# Designing a nanobody against a LAGLIDADG protein

The target is a homing endonuclease LAGLIDADG domain-containing protein from a Candidatus Bathyarchaeota archaeon.

Target sequence: MLNNLGIPSGAKSITNPHIPRFIMEHKTISVIKSAILGFFDDEAYVSKKVLEVGVAVRVNDAPITHIHKIFGVKRSIGVKRLLHYFPEINIPKSNIISDLSDLLRRLGIKHKVSPTHFNINKGSLSVTWKIIIYGEINLRRVAELGLFSPLSSKLRNFPHT

Starting nanobody, numbered sequentially: QVQLQESGGGLVQAGGSLRLSCKASGIISSIDTMTWYRQAPGKERELVALITNEGNTYTVDSVKGRFTISRDNVQNTVYLEMNNLKPEDTAVYYCNAAILEYDEEYWGQGTQVTVSS

Co-folded model of the target and the binder:
């Protein structure tokens, strides 16, 4: 079965796929919303005023041996910190995050897109790109548009003022 | 910082049409979205349509094909064209302006729309 966005899990950081074109170009907004909802329900993290989702992308030609010399066996390193020592690393874009950002923009959901950290695993390096949606009004819009089930439940349960 | 004034509401027979207007004034350059909400008696306020500062629009499925949101950037006015009105469209309609970076929003006072059968 394909997931809601056709986004593969796990090792697909190597292929760096796009969201399927039929979703990106769909004229019926409810189909786009259902696809985002499924992805956010599966992958998003929420706290007080922040909703975030991340996707990892493989970094080709990374100097793994030299990174190990400086950082040891660390599995996660912040982007700014790693690039301080290795400014030559070229950070690839995440096609999924870029496509999702475009869909959110079309729905009027303000968000930030940034690479947040590198992951080191068995001789490979990947970078996690995140979409970060912050702010009470912004999260209310996510709930009002039906894009994340936990936020919709939160709004329904909050005392009205 | 932002003032919103709705107009265009009134009484109309089912199948009729109305155009709501929302004029924005004050410090409006930072507005990210303009949104129409409605609230019927005894119901929660619900989103009806929105337009972004980039011109993207969204309308909820229950009014899709009947309601159209648009904007006149010269007059700083957002419109809601409402066609084929039904009694269930009866509500107070509110205009909302959001400045999402600062988590701020502004509301108009509302305009009553009443659709008689």
């Amino acid at each position: 079965m394909l997931n809601n966005l056709g986004i593969p899990s796990g090792a697909k950081s190597i292929t760096n796929p796009h969201i399927p074109r039929f979703i990106m170009e769909h004229k019926t907004i409810s189909v786009i919303k259902s696809a985002i909802l499924g992805f956010f329900d599966d992958e998003a993290y929420v706290s007080k005023k922040v909703l975030e989702v991340g996707v990892a992308v493989r970094v080709n030609d990374a100097p793994i041996t030299h990174i190990h010399k400086i950082f040891g066996v660390k599995r996660s390193i912040g982007v700014k910190r790693l690039l301080h020592y290795f400014p030559e690393i070229n950070i690839p874009k995440s096609n999924i995050i870029s496509d999702l950002s475009d869909l959110l923009r079309r729905l009027g959901i303000k968000h930030k897109v940034s690479p947040t950290h590198f992951n080191i695993n068995k001789g490979s390096l990947s970078v996690t790109w995140k979409i970060i949606i912050y702010g009470e009004i912004n999260l209310r819009r996510v709930a009002e548009l039906g894009l994340f089930s936990p936020l919709s439940s939160k709004l329904r349960n909050f005392p009205h003022t | 910082q932002v003032q919103l004034q709705e107009s265009g509401g009134g009484l109309v027979q089912a199948g009729g049409s109305l155009r709501l207007s929302c004029k924005a004034s004050g410090i409006i350059s930072s507005i990210d979205t303009m949104t129409w909400y409605r609230q019927a008696p005894g119901k929660e306020r619900e989103l009806v349509a929105l337009i972004t500062n980039e011109g993207n629009t969204y309308t909820v499925d229950s009014v899709k094909g009947r309601f159209t949101i648009s904007r006149d950037n010269v007059q700083n006015t957002v419109y809601l064209e409402m066609n084929n009105l039904k009694p269930e469209d009866t509500a107070v309609y509110y205009c909302n302006a959001a400045i999402l970076e600062y988590d701020e929003e502004y509301w108009g006072q509302g305009t009553q729309v009443t659709v008689s059968s």

Nothing here was measured: all structures and effects on binding are computed predictions.

## CDR2 and CDR3

Problem: The starting nanobody is the first baseline. What does E to K at position 101 do, where CDR3 grazes target K110?

Solution: The prediction is essentially unchanged. K101 has no lasting contact, suggesting this charge matters little.

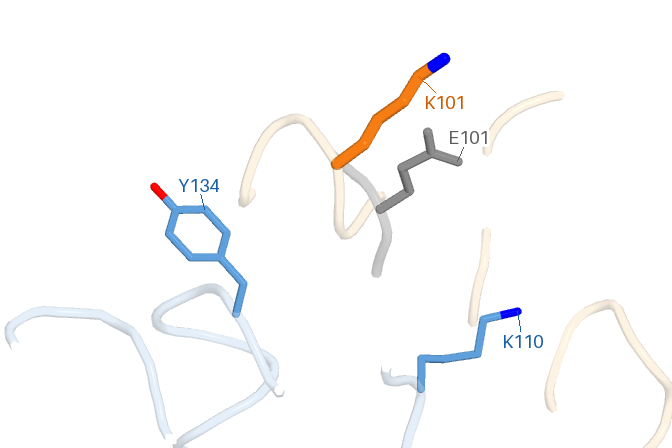
E to K at 101 near target K110 and Y134, with old side chains gray, new ones orange and target residues blue. These views use one predicted model apiece and draw its polar contacts as dashes; the text counts only contacts that most of the models share.

Problem: In CDR2, E54 rests against target R105, and N56 against R106. What follows from E to R at position 54 with N to S at 56?

Solution: A large predicted loss, with no reliable binding pose. Arginine facing arginine may be repelled, though the replacements are not separated here.

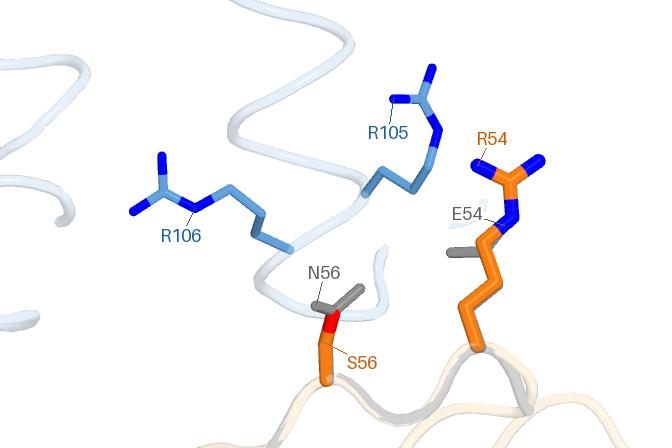
E to R at 54 and N to S at 56, overlaid on the earlier pose near target R105 and R106.

Problem: Binder Y58 in CDR2 touches target I29, K33 and L145, hydrogen-bonding to K33. How does Y to D at position 58 fare alongside E to V at 101, near target K110?

Solution: It comes out far behind in the prediction, without a dependable pose. Charge beside hydrophobic I29 and L145 could be costly, but either replacement may be responsible.

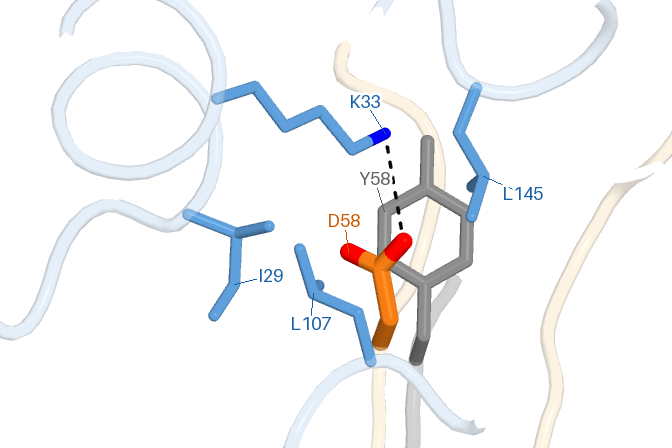
Y to D at 58 near target I29, K33, L107 and L145.

Problem: In CDR3, L100 lies against target K110 and I137, while E105 touches I137 and salt-bridges to R140. What about L to I at position 100 with E to P at 105?

Solution: The pair is predicted to destabilize the complex greatly, leaving the pose uncertain. Proline may distort the loop, or isoleucine may fit poorly.

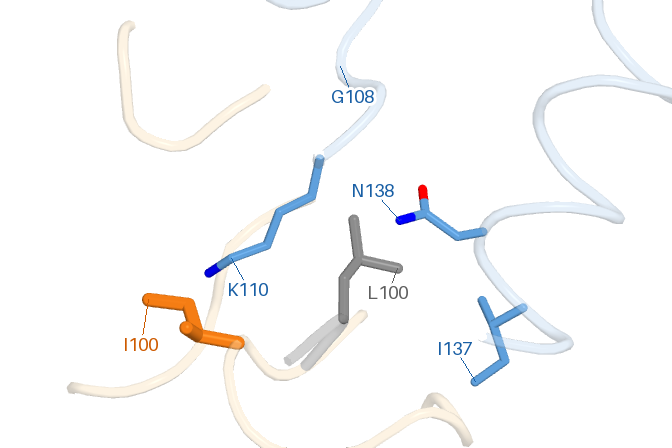
L to I at 100, overlaid on the earlier pose near target G108, K110, I137 and N138.

Problem: Binder N53 has no lasting target contact, and E104 only brushes target I137. Do N to D at position 53 and E to K at 104 matter?

Solution: Together they give a predicted gain and become the baseline. Their own contacts stay the same, but binder T33 now meets target G108, and binder E54 salt-bridges to R105. The benefit may be indirect, and neither replacement can be credited alone.

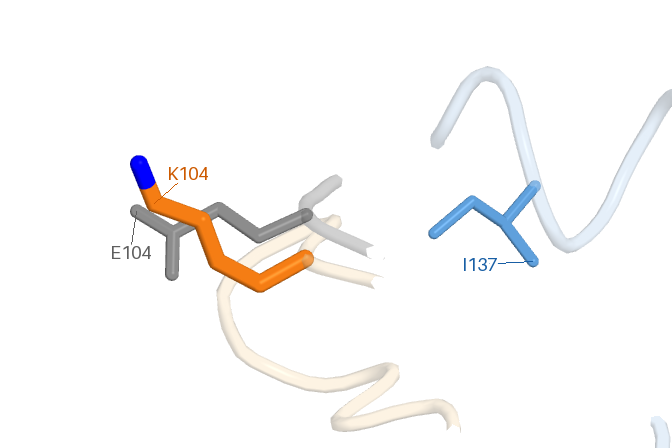
E to K at 104 beside target I137.

Problem: Binder T52 in CDR2 skims target R105 through G108. What happens with T to L at position 52?

Solution: The design falls behind in the prediction. L52 presses against G108 and binder R45 reaches target F158, but binder T33 loses G108 and E54 loses R105. The larger side chain probably displaces its neighbors.

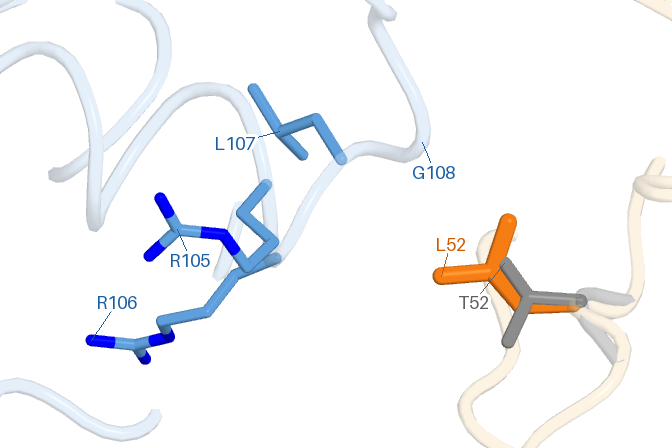
T to L at 52 near target R105 through G108, with the old binder overlaid on the new pose.

Problem: Binder D103 in CDR3 touches target G135 and E136 and hydrogen-bonds to the backbone of E136 and I137. What does D to E at position 103 change?

Solution: It is predicted to destabilize the complex. E103 keeps the G135 contact and the E136 backbone bond but loses the bond to I137. Aspartate's shorter reach seems to suit this helix start.

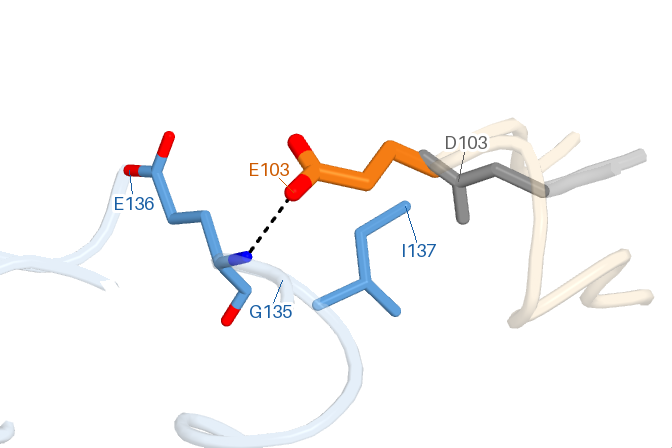
D to E at 103 beside target G135, E136 and I137.

Problem: Binder E54 now salt-bridges to target R105, and N56 touches R106. What about E to Q at position 54 with N to S at 56?

Solution: The prediction holds level, and the baseline stays. Q54 lets go of R105, S56 still touches R106, and binder L47 gains target L145. The salt bridge appears dispensable, and serine's tolerance here points to R54 as the earlier problem.

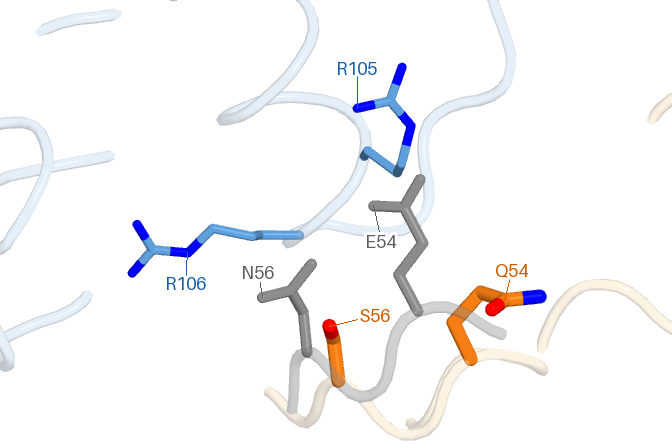
E to Q at 54 and N to S at 56 near target R105 and R106.

Problem: How does Y to R at position 58 fare, where the binder's ring meets target I29, K33 and L145?

Solution: The result is a large predicted loss. R58 touches L145 but sits close to positive K33, which likely repels it. Binder D32 and T52 gain contacts around target K110, while T33 loses G108 and N56 loses R106.

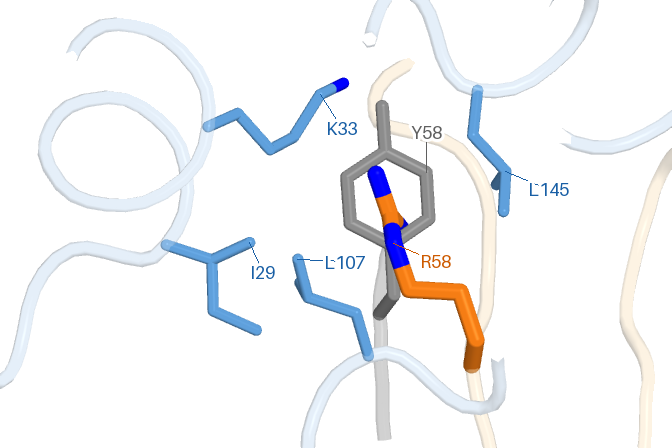
Y to R at 58 near target I29, K33, L107 and L145.

## Around target K110 and R141

Problem: Binder L100 spans target K110 and I137. What does L to P at position 100 do?

Solution: It comes out behind in the prediction. P100 retains only K110, although binder L47 gains target L145. Proline probably lacks the reach to cover hydrophobic I137.

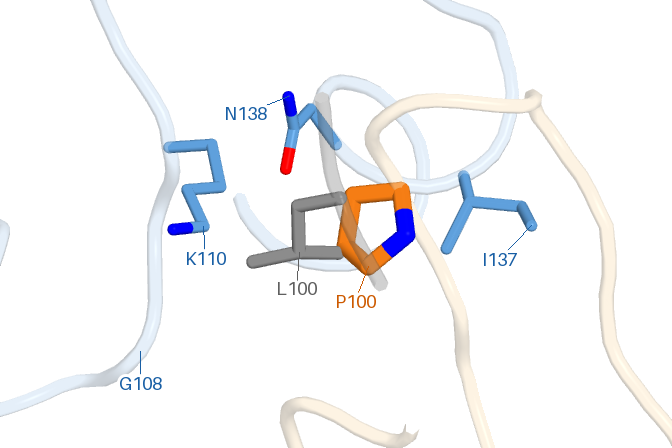
L to P at 100 near target G108, K110, I137 and N138.

Problem: Binder T33 in CDR1 touches target G108 and hydrogen-bonds to R141. What comes of T to S at position 33 with L to F at 100, beside target K110 and I137?

Solution: A predicted loss. S33 keeps R141 but loses G108, and F100 adds target N138. Binder L47 gains L145, while the E54 salt bridge disappears. Either threonine's methyl group or leucine's shape may be missed.

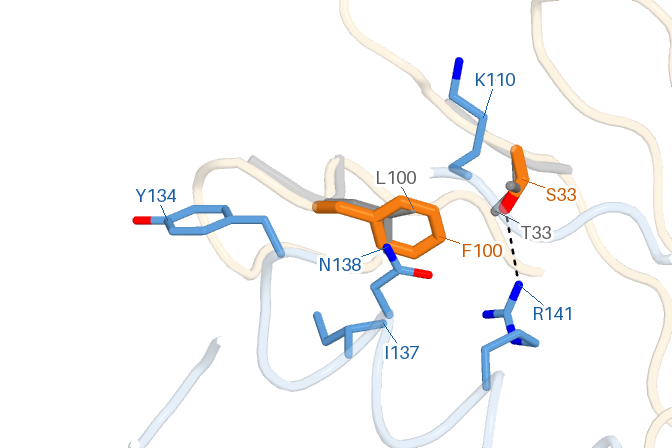
T to S at 33 and L to F at 100 near target K110, I137, N138 and R141, with the old binder overlaid on the new pose.

Problem: With the same baseline contacts at stake, what about T to R at position 33 with L to P at 100?

Solution: The design drops far behind in the prediction, and no trustworthy pose emerges. Proline alone cost less, so R33 likely adds harm by bringing bulk and positive charge toward target R141.

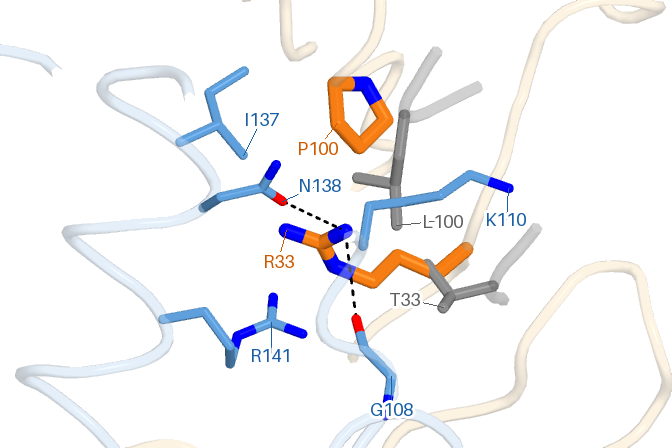
T to R at 33 and L to P at 100 near target G108, K110, I137, N138 and R141.

Problem: Binder D32 in CDR1 salt-bridges to target K110. What is the effect of D to N at position 32?

Solution: There is no clear predicted change, so the baseline stands. N32 makes no lasting contact, suggesting the bridge contributes little.

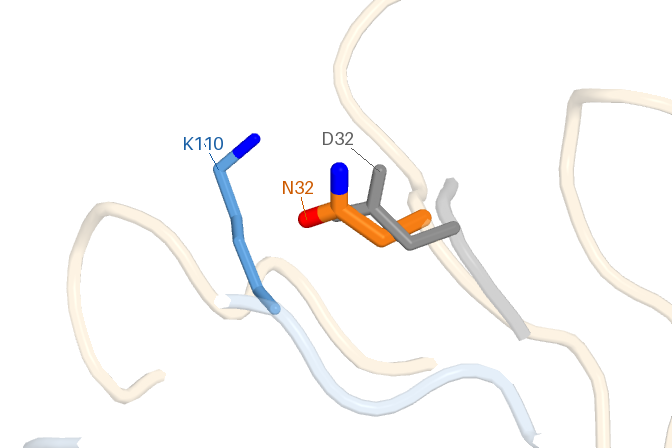
D to N at 32 beside target K110.

## CDR2 and the target helices

Problem: What does E to Y at position 54 do, where the binder's acid pairs with target R105?

Solution: It is predicted to destabilize the complex. Y54 touches R105 without a salt bridge. Since glutamine was tolerated, the ring's bulk is a likelier cause than the missing charge.

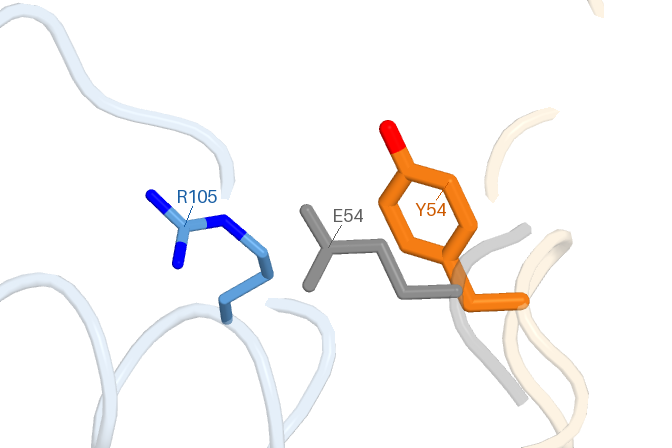
E to Y at 54 beside target R105.

Problem: Binder L50 lightly touches target L107 and R141, while E105 meets I137 and salt-bridges to R140. What follows from L to T at position 50 with E to T at 105?

Solution: The prediction is about even, and neither replacement is kept. T50 also grazes G108, and T105 retains only I137. The pose shifts: binder D32 and T52 gain contacts around target K110, perhaps offsetting those lost by binder T33, Y37 and E54.

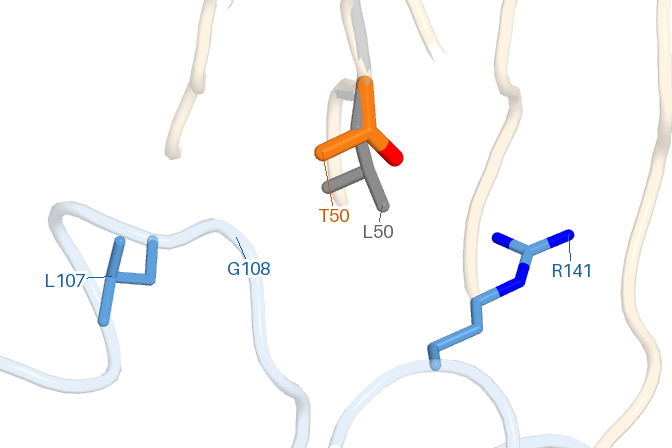
L to T at 50 near target L107, G108 and R141, with the old binder overlaid on the new pose.

Problem: Binder Y58 covers target I29 and L145 and hydrogen-bonds to K33. How does Y to N at position 58 fare?

Solution: This step is predicted to stabilize the complex and becomes the baseline. N58 keeps only the K33 hydrogen bond, while binder L47 settles against L145. Given the aspartate and arginine results, a small neutral polar group seems to suit this site.

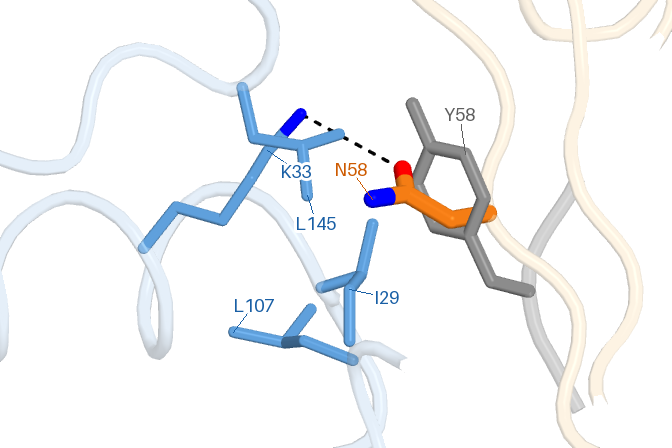
Y to N at 58 near target I29, K33, L107 and L145.

## What the target wants

The best design carries N to D at 53, Y to N at 58 and E to K at 104. It comes out far ahead of the start in the prediction, with moderate confidence in its interface.

Final sequence: QVQLQESGGGLVQAGGSLRLSCKASGIISSIDTMTWYRQAPGKERELVALITDEGNTNTVDSVKGRFTISRDNVQNTVYLEMNNLKPEDTAVYYCNAAILEYDKEYWGQGTQVTVSS

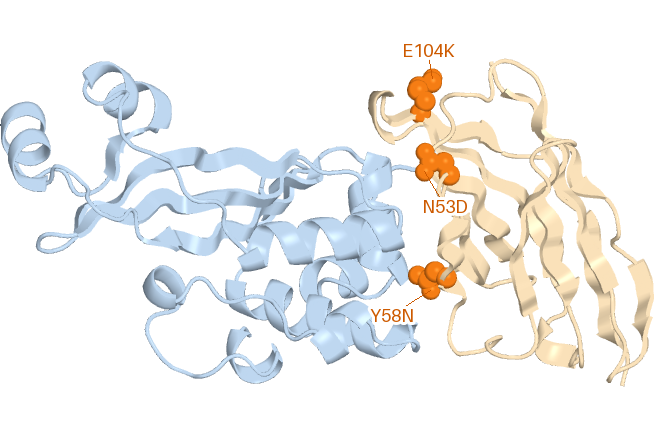
The final complex, with the target pale blue, the binder pale orange and changed side chains as orange spheres.

The modelled interface centers on target R141, hydrogen-bonded by binder T33, T35, Y37 and N96. Y37 also bonds to target R140 and E144, and binder L47 covers L145. Of these binder positions, only 33 was varied.

The predictions favor leucine at binder position 100 against target I137, a short acid at 103 for the neighboring backbone, and a small neutral hydrogen-bonding residue at 58 for K33. They also support keeping threonine at 33 and 52, and D53 with K104 as a pair. The salt bridges from binder positions 32, 54 and 105 appear less essential.

They disfavor positive side chains at 33, 54 and 58, which face the target's arginines and lysine, as well as extra bulk at 52 or 54 and proline at 100.